The starting design is a nanobody directed at a DUF982 domain-containing protein from Phyllobacterium. All structures and outcomes described here are predicted by computer, and none comes from an experiment.

Target sequence: MIGAEFPIITVLLADGTTTHRIVSIGQAVDFLVNYWPSERDDRYAIAQQACRDALKGNCSIAAARAAFIDAAREAGIFVDYGFSRRGL

Starting nanobody: QVQLVESGGGLVQAGDSLRLSCAASGRTSNIYRMGWFRQAPGKERERVASISWSGDDIDYADSVKGRFTISRDNAKRTLYLQMNTLKPEDTAVYYCAAEDSSGNIYWGQGTQVTVSS

Predicted structure:
Amino acid sequence: MIGAEFPIITVLLADGTTTHRIVSIGQAVDFLVNYWPSERDDRYAIAQQACRDALKGNCSIAAARAAFIDAAREAGIFVDYGFSRRGL
Amino acid sequence: QVQLVESGGGLVQAGDSLRLSCAASGRTSNIYRMGWFRQAPGKERERVASISWSGDDIDYADSVKGRFTISRDNAKRTLYLQMNTLKPEDTAVYYCAAEDSSGNIYWGQGTQVTVSS
């Protein structure tokens, strides 16, 4: 992936304090499947399907990213602390 | 896991200096960058300064350039923020942060800095 195809997403981990940077669609899928810290509400299912489809090339990365952010906001884990692409 | 504990905050007057410290413990071998963030009431948390583990790459928010200095002491696993010429707009809770190679960012509990006019 070249350039800003997947602008970073920052989310809270299950401890409620540690944050995690997601910089690819693969990392988004991994987080949804293995590290999702809250109830899997309606937008979770949409995000998981969109991100899996994007990983297979069946959905745009931008649409999957937007679906992930919607699910993260619904779950209360989306944060924006002004991180740069290089992290802190 | 990495634990971060800030200290050195307090109530001071405009023009004063404070030095914040952040003690790091736990599994720090994978930490590649540390920084200071702050959060004023009703605002989002924002970066103040960051420094690479090697010390070679330092970044400051425009609002603090020339007044604040970030530094590290690797032997003591401690991050510092020297804050000079403090202004009321610097009032915030200041957080220490450390980022590991997996993209996890660990945070301290924060230390209050209050600058009165």
């Amino acid at each position: 992936m070249i350039g800003a195809e997947f602008p970073i997403i920052t989310v809270l981990l299950a401890d409620g304090t540690t944050t995690h940077r997601i910089v690819s669609i693969g990392q988004a899928v991994d987080f949804l499947v293995n590290y999702w810290p809250s109830e899997r509400d309606d937008r979770y299912a949409i995000a998981q399907q969109a991100c899996r489809d994007a990983l297979k090339g069946n959905c745009s990365i931008a649409a999957a990213r937007a679906a992930f952010i919607d699910a993260a906001r619904e779950a209360g884990i989306f944060v924006d602390y002004g991180f740069s692409r290089r992290g802190l | 896991q990495v634990q971060l504990v800030e200290s050195g905050g307090g109530l001071v007057q405009a023009g004063d200096s404070l030095r914040l410290s952040c003690a790091a413990s736990g599994r720090t071998s994978n930490i590649y960058r540390m920084g200071w963030f702050r959060q004023a009431p009703g605002k989002e948390r924002e970066r103040v300064a960051s420094i690479s583990w090697s010390g070679d790459d330092i970044d400051y928010a425009d609002s603090v350039k020339g007044r604040f200095t970030i530094s590290r002491d690797n032997a003591k696993r401690t991050l510092y923020l020297q804050m000079n010429t403090l202004k009321p707009e610097d009032t915030a809770v200041y957080y220490c942060a450390a980022e590991d190679s997996s993209g996890n960012i660990y945070w301290g509990q924060g230390t209050q800095v209050t600058v009165s006019s």

Residues are numbered sequentially along each chain, without an antibody numbering scheme. The binder's CDR3 lies along a target strand, with Ile105 and Gly103 making backbone hydrogen bonds to the target's Thr19 and Arg21. The binder's Glu99 forms a salt bridge with that arginine. Framework residues Phe37, Arg45 and Trp107 cover the target's Tyr81 and Phe83, while several binder side chains gather around the target's Leu88.

Q: The binder's Ile105, in CDR3, pairs with the backbone of target Thr19 and rests against Thr19, Arg21, Phe83 and Leu88. What does I105Y do?

A: It is expected to reduce affinity sharply. No reliable binding pose emerges, perhaps because an aromatic ring is too large for such an enclosed position.

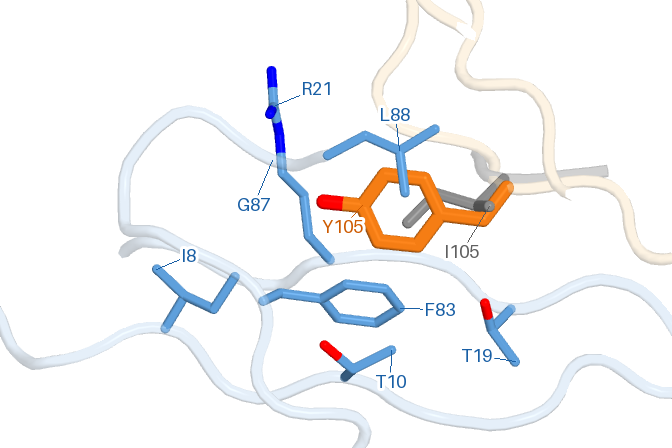
I105Y near target Thr19, Arg21, Phe83 and Leu88, with the old side chain gray, the new one orange and target residues blue. The close-ups each come from a single predicted structure, whose polar contacts are dashed; the text follows the consensus of the predictions, so the two can differ.

Q: Ala97, at the base of the binder's CDR3, lies against target Leu88. How does A97F fare?

A: The predicted effect is strongly negative, and the nanobody cannot be placed with confidence. A phenyl ring probably needs more room than the methyl group leaves.

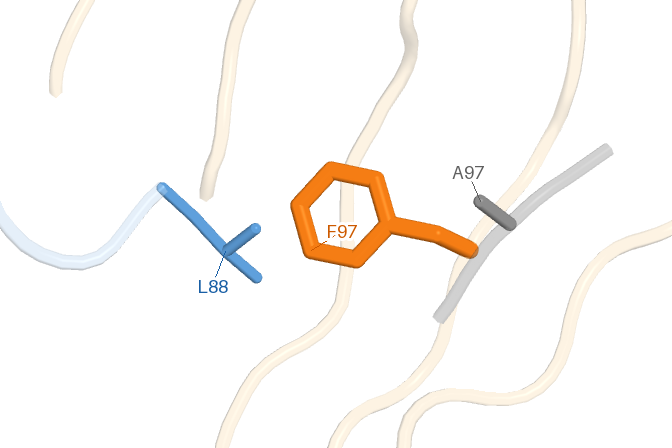
A97F beside target Leu88.

Q: The next candidate combines G35E, G103I and I105T. The binder's Gly35, in CDR1, grazes target Leu88, while Gly103 and Ile105 pair with the target strand. What follows?

A: Together they are expected to reduce affinity greatly, leaving no dependable pose. Adding side chains at two glycines could crowd the interface, but this candidate cannot single out a cause.

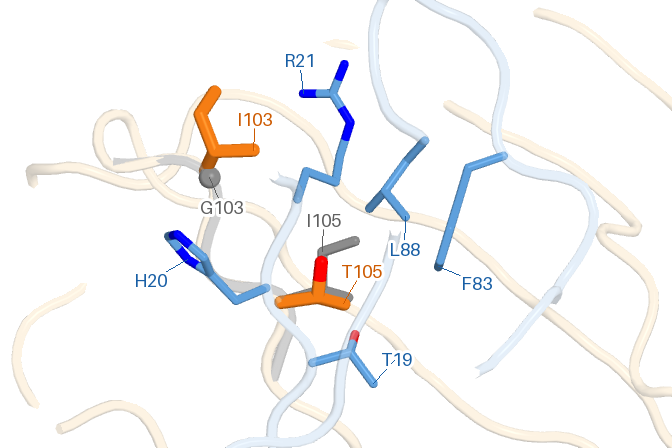
I105T and G103I laid onto the earlier pose, near target Thr19, His20, Arg21, Phe83 and Leu88.

Q: In the binder's CDR2, Ser50 touches target Leu88 and hydrogen-bonds to its backbone, and Asp59 brushes Arg86. Ser102, in CDR3, just reaches target His20. What comes of S50K, D59S and S102Q together?

A: The predicted effect is negative, and the pose is uncertain. Gaining a lysine and losing an aspartate near a target arginine may be unfavorable, though the substitutions are not separated.

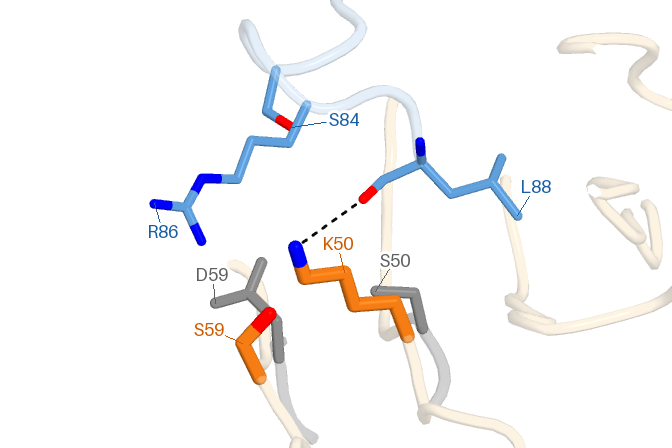
S50K and D59S near target Ser84, Arg86 and Leu88.

Q: What about I105T alone, replacing the binder isoleucine that lies among target Thr19, Arg21, Phe83 and Leu88?

A: It is expected to enhance affinity, and this candidate becomes the running best. Thr105 keeps the backbone bond to Thr19 but gives up the close packing, and the binder's Tyr32 gains a hydrogen bond to target Arg21. Threonine retains a strand-friendly branched shape, and its smaller, more polar side chain may fit better beside the arginine. The earlier triple's setback thus probably involves one or both glycine substitutions.

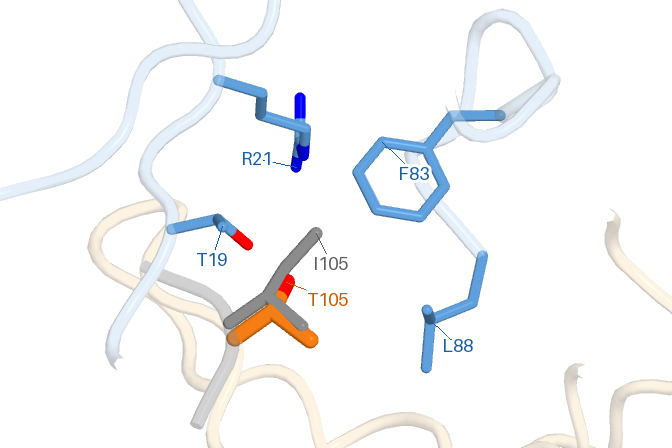
I105T among target Thr19, Arg21, Phe83 and Leu88.

Q: The binder's Arg33, in CDR1, leans on target Leu88 and sits near the like-charged Arg86. How does R33Y compare with the running best?

A: The predicted effect is negative. Tyr33 meets target Phe83 in a shifted pose, as do the binder's Ser50 and Ala97. Meanwhile binder Phe37 loses its contact with Leu88, Ser50 its hydrogen bond to Leu88, and Tyr32 its bond to Arg21. These losses may outweigh the relief of charge repulsion.

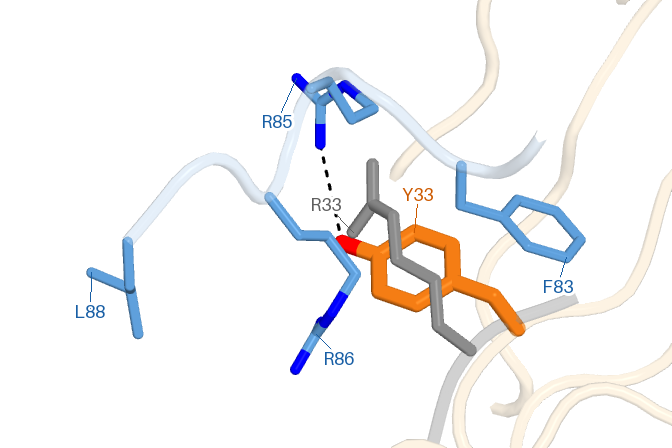
R33Y with target Phe83, Arg85, Arg86 and Leu88.

Q: The binder's Glu99, in CDR3, forms a salt bridge with target Arg21, hydrogen-bonds to the Leu88 backbone and lies against both. What does E99Q change?

A: It is expected to reduce affinity. Gln99 rests on target Phe83 instead, and the bond from binder Tyr32 to Arg21 disappears too. Glutamine has nearly the same shape as glutamate, so the missing negative charge is the likely cause.

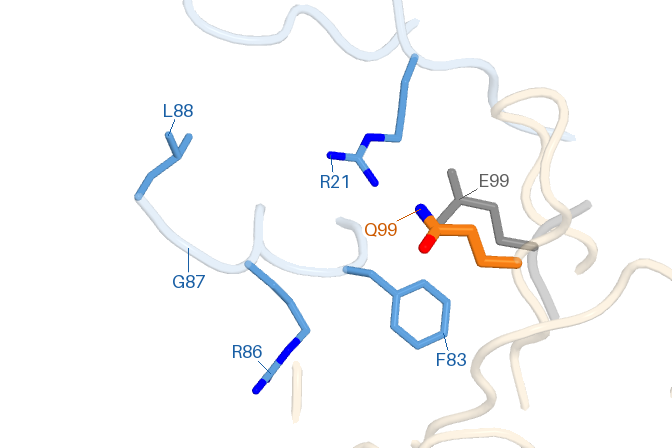
E99Q near target Arg21, Phe83, Arg86 and Leu88.

Q: Suppose R33L, E99D and G103N arrive together. The binder's Arg33 touches target Leu88, Glu99 bridges to Arg21, and Gly103 holds Arg21 through its backbone alone. What happens?

A: The predicted effect is positive, and all three join I105T in the running best. The pose shifts, bringing binder Leu33, Ala97 and Asp99 against target Phe83. Asp99 preserves the salt bridge. Asn103 keeps the backbone pairing and adds hydrogen bonds to target His20, Arg21 and Arg86, while Thr105 also bonds to Arg21.

As with R33Y, the Phe37 and Ser50 contacts with Leu88 and the Tyr32 bond are lost. Here a richer polar network around Arg21 may compensate, although no single substitution can take the credit.

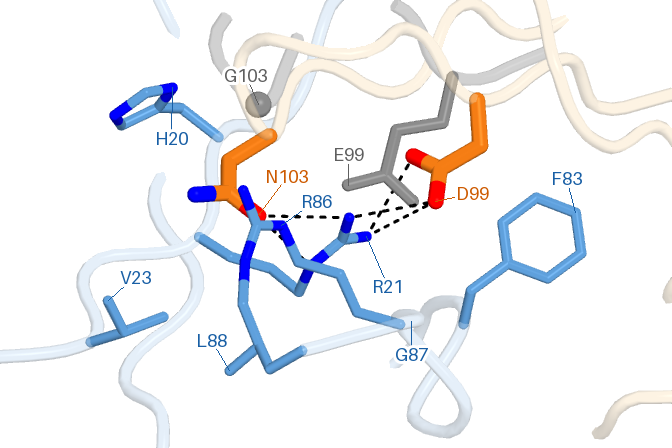
G103N and E99D with target His20, Arg21, Phe83 and Arg86.

Q: The binder's Ser50 now only skims target Phe83. What is the effect of S50G?

A: Predicted affinity is essentially unchanged, so the running best stands. Gly50 makes only a glancing contact with target Leu88. The serine seems to contribute little in this pose.

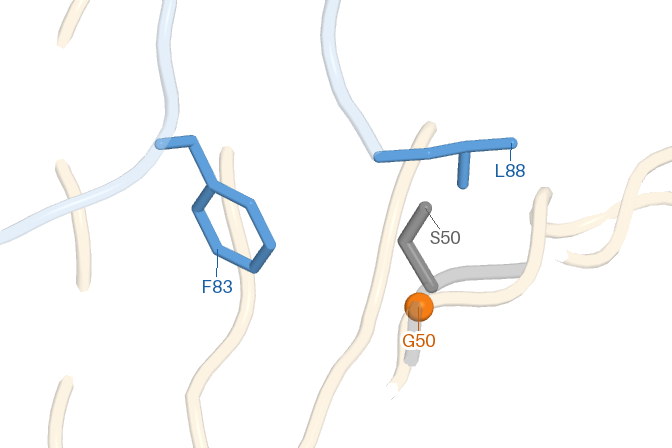
S50G near target Phe83 and Leu88.

Q: Tyr106, in the binder's CDR3, lies against target Thr18. Where does Y106T lead?

A: The predicted effect is neutral, and tyrosine stays. Thr106 only brushes target Thr17 and Thr18, but binder Asn104 settles against Thr18 and Trp107 gains a backbone bond to Thr17. The neighbors may make up for the missing ring.

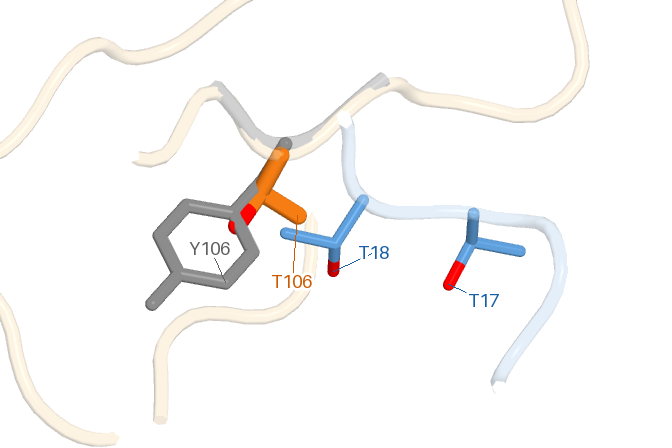
Y106T beside target Thr17 and Thr18.

Q: The binder's Ser102 has just a faint contact with target His20. What does S102T bring?

A: Affinity is expected to stay about level, and the substitution is not kept. Thr102 is equally distant from His20, though binder Asn104 gains contact with target Thr18. An extra methyl group probably matters little at the rim of the interface.

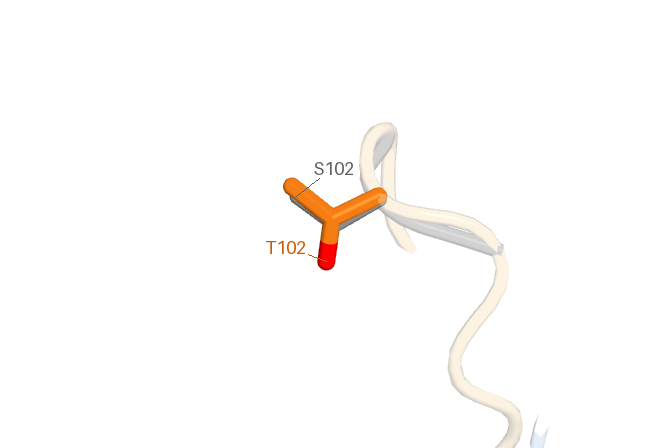
S102T, with no target residue close enough to be drawn.

Q: Ala98, in the binder's CDR3, lightly touches target Phe83. How does A98P turn out?

A: A steep reduction in affinity is expected, with no trustworthy pose. Proline restricts the backbone and lacks an amide hydrogen, so it may distort the base of the loop that presents the main contacts.

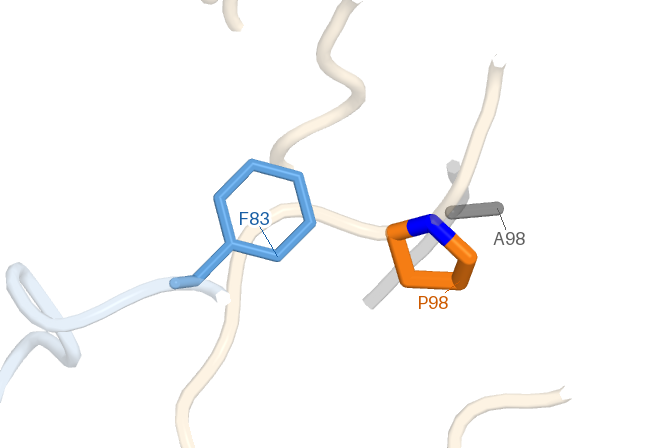
A98P laid onto the earlier pose, near target Phe83.

Q: The binder's Asp99 bridges to target Arg21 and touches Phe83, Asn104 hydrogen-bonds to His20, and Tyr106 rests on Thr18. What do D99S, N104H and Y106W do in combination?

A: Their predicted effect is strongly negative, and no convincing complex forms. Losing the acid at position 99 would fit the E99Q result, but the two larger side chains could also contribute.

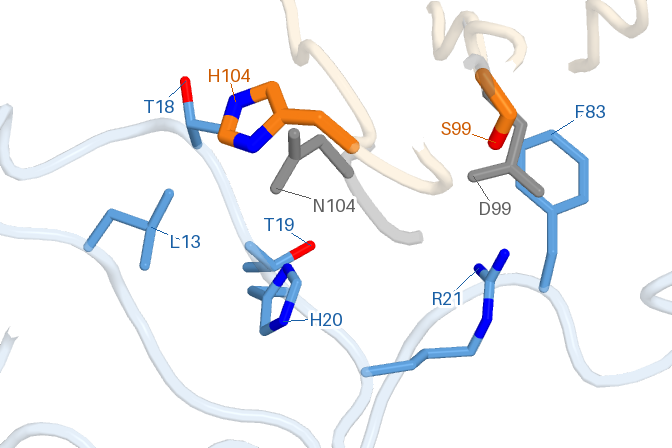
N104H and D99S laid onto the earlier pose, near target Thr19, His20, Arg21 and Phe83.

Q: The binder's Tyr32, in CDR1, now only grazes target Arg21, Arg86 and Gly87. What follows from Y32H?

A: It is expected to enhance affinity and enters the running best. His32 makes no consistent contact with the target, so the contacts do not explain the gain.

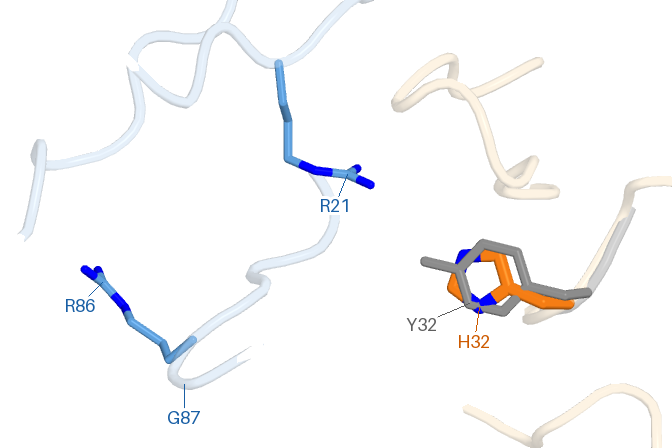
Y32H near target Arg21, Arg86 and Gly87.

Q: The binder's Ala97 now sits against target Phe83. What does A97S do?

A: The predicted effect is negative by a wide margin. Ser97 has no lasting target contact, and the pose moves. Binder Leu33 and Asp99 lose Phe83, and Glu44 takes the place of Phe37 against target Gly82. Taken with A97F, this suggests that the position needs to be both small and nonpolar.

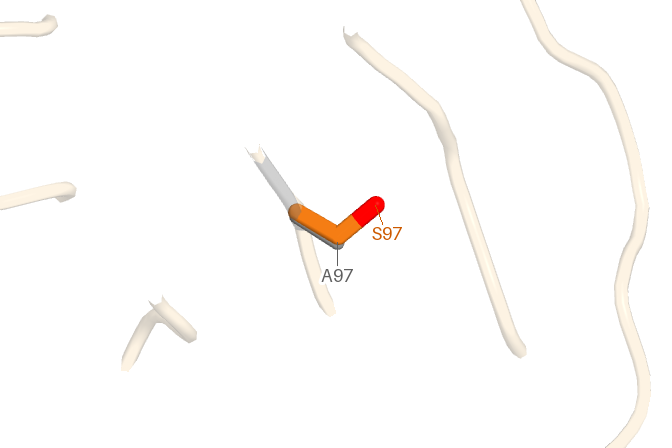
A97S with the old binder laid onto the new pose, and no target residue close enough to be drawn.

Q: The binder's Gly35 lies at the fringe of target Phe83. How does G35S fare?

A: It is expected to reduce affinity substantially. Ser35 finds no stable partner on the target, and the pose shifts. Binder Asn103 gains a bond to the Arg21 backbone, but Leu33 and Ala97 lose Phe83, and Phe37 loses Gly82. Glycine probably leaves room for the target's ring, which would also fit the result of the candidate carrying G35E.

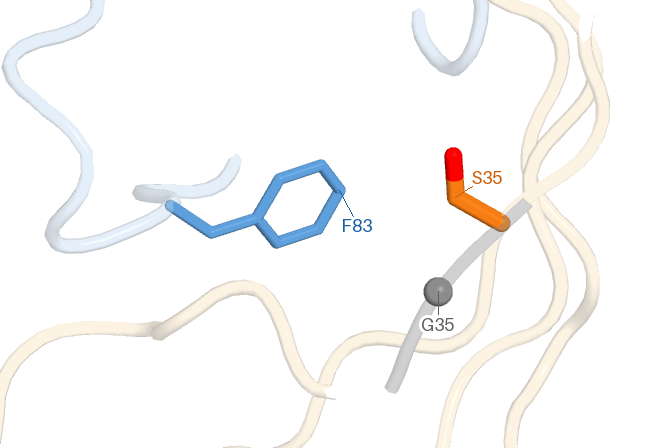
G35S beside target Phe83.

The best design overall carries Y32H, R33L, E99D, G103N and I105T. Its predicted affinity is far better than that of the starting design, and its interface is modelled with confidence.

Final nanobody: QVQLVESGGGLVQAGDSLRLSCAASGRTSNIHLMGWFRQAPGKERERVASISWSGDDIDYADSVKGRFTISRDNAKRTLYLQMNTLKPEDTAVYYCAADDSSNNTYWGQGTQVTVSS

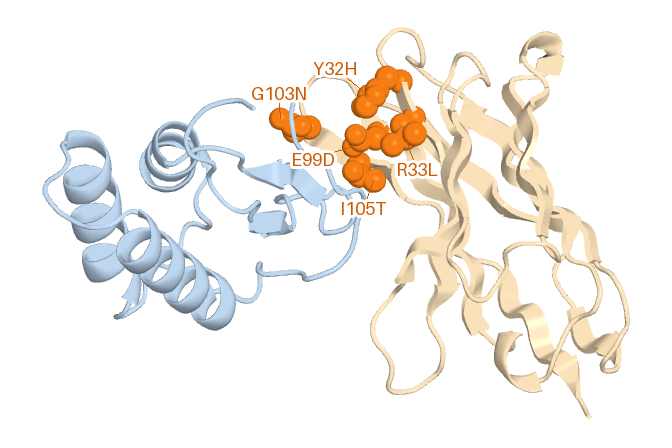
The whole final complex, with the target pale blue, the binder pale orange and side chains that differ from the start as orange spheres.

The predictions favor a binder that holds two neighboring parts of this target. One is the strand from Thr19 to Arg21, which pairs with the backbone of binder positions 103 and 105. Target Arg21 is best served by an acid at binder position 99 and compact polar partners, here Asn103 and Thr105. The binder's Asn104 bonds to target His20, and Trp107 to Thr19.

The other is the target's Tyr81 to Phe83 segment. Binder Leu33, Phe37, Ala97, Asp99 and Thr105 surround Phe83, while Arg45 and Trp107 cover Tyr81. This patch appears to need a close fit, with glycine at binder position 35 and alanine at 97. Histidine is preferred to tyrosine at 32 for unclear reasons, and positions 50, 102 and 106 each tolerate a modest or smaller replacement.

The predictions argue against aromatic rings at binder positions 97 and 105, tyrosine at 33, serine at 35 or 97, proline at 98, and any loss of the negative charge facing the target's Arg21.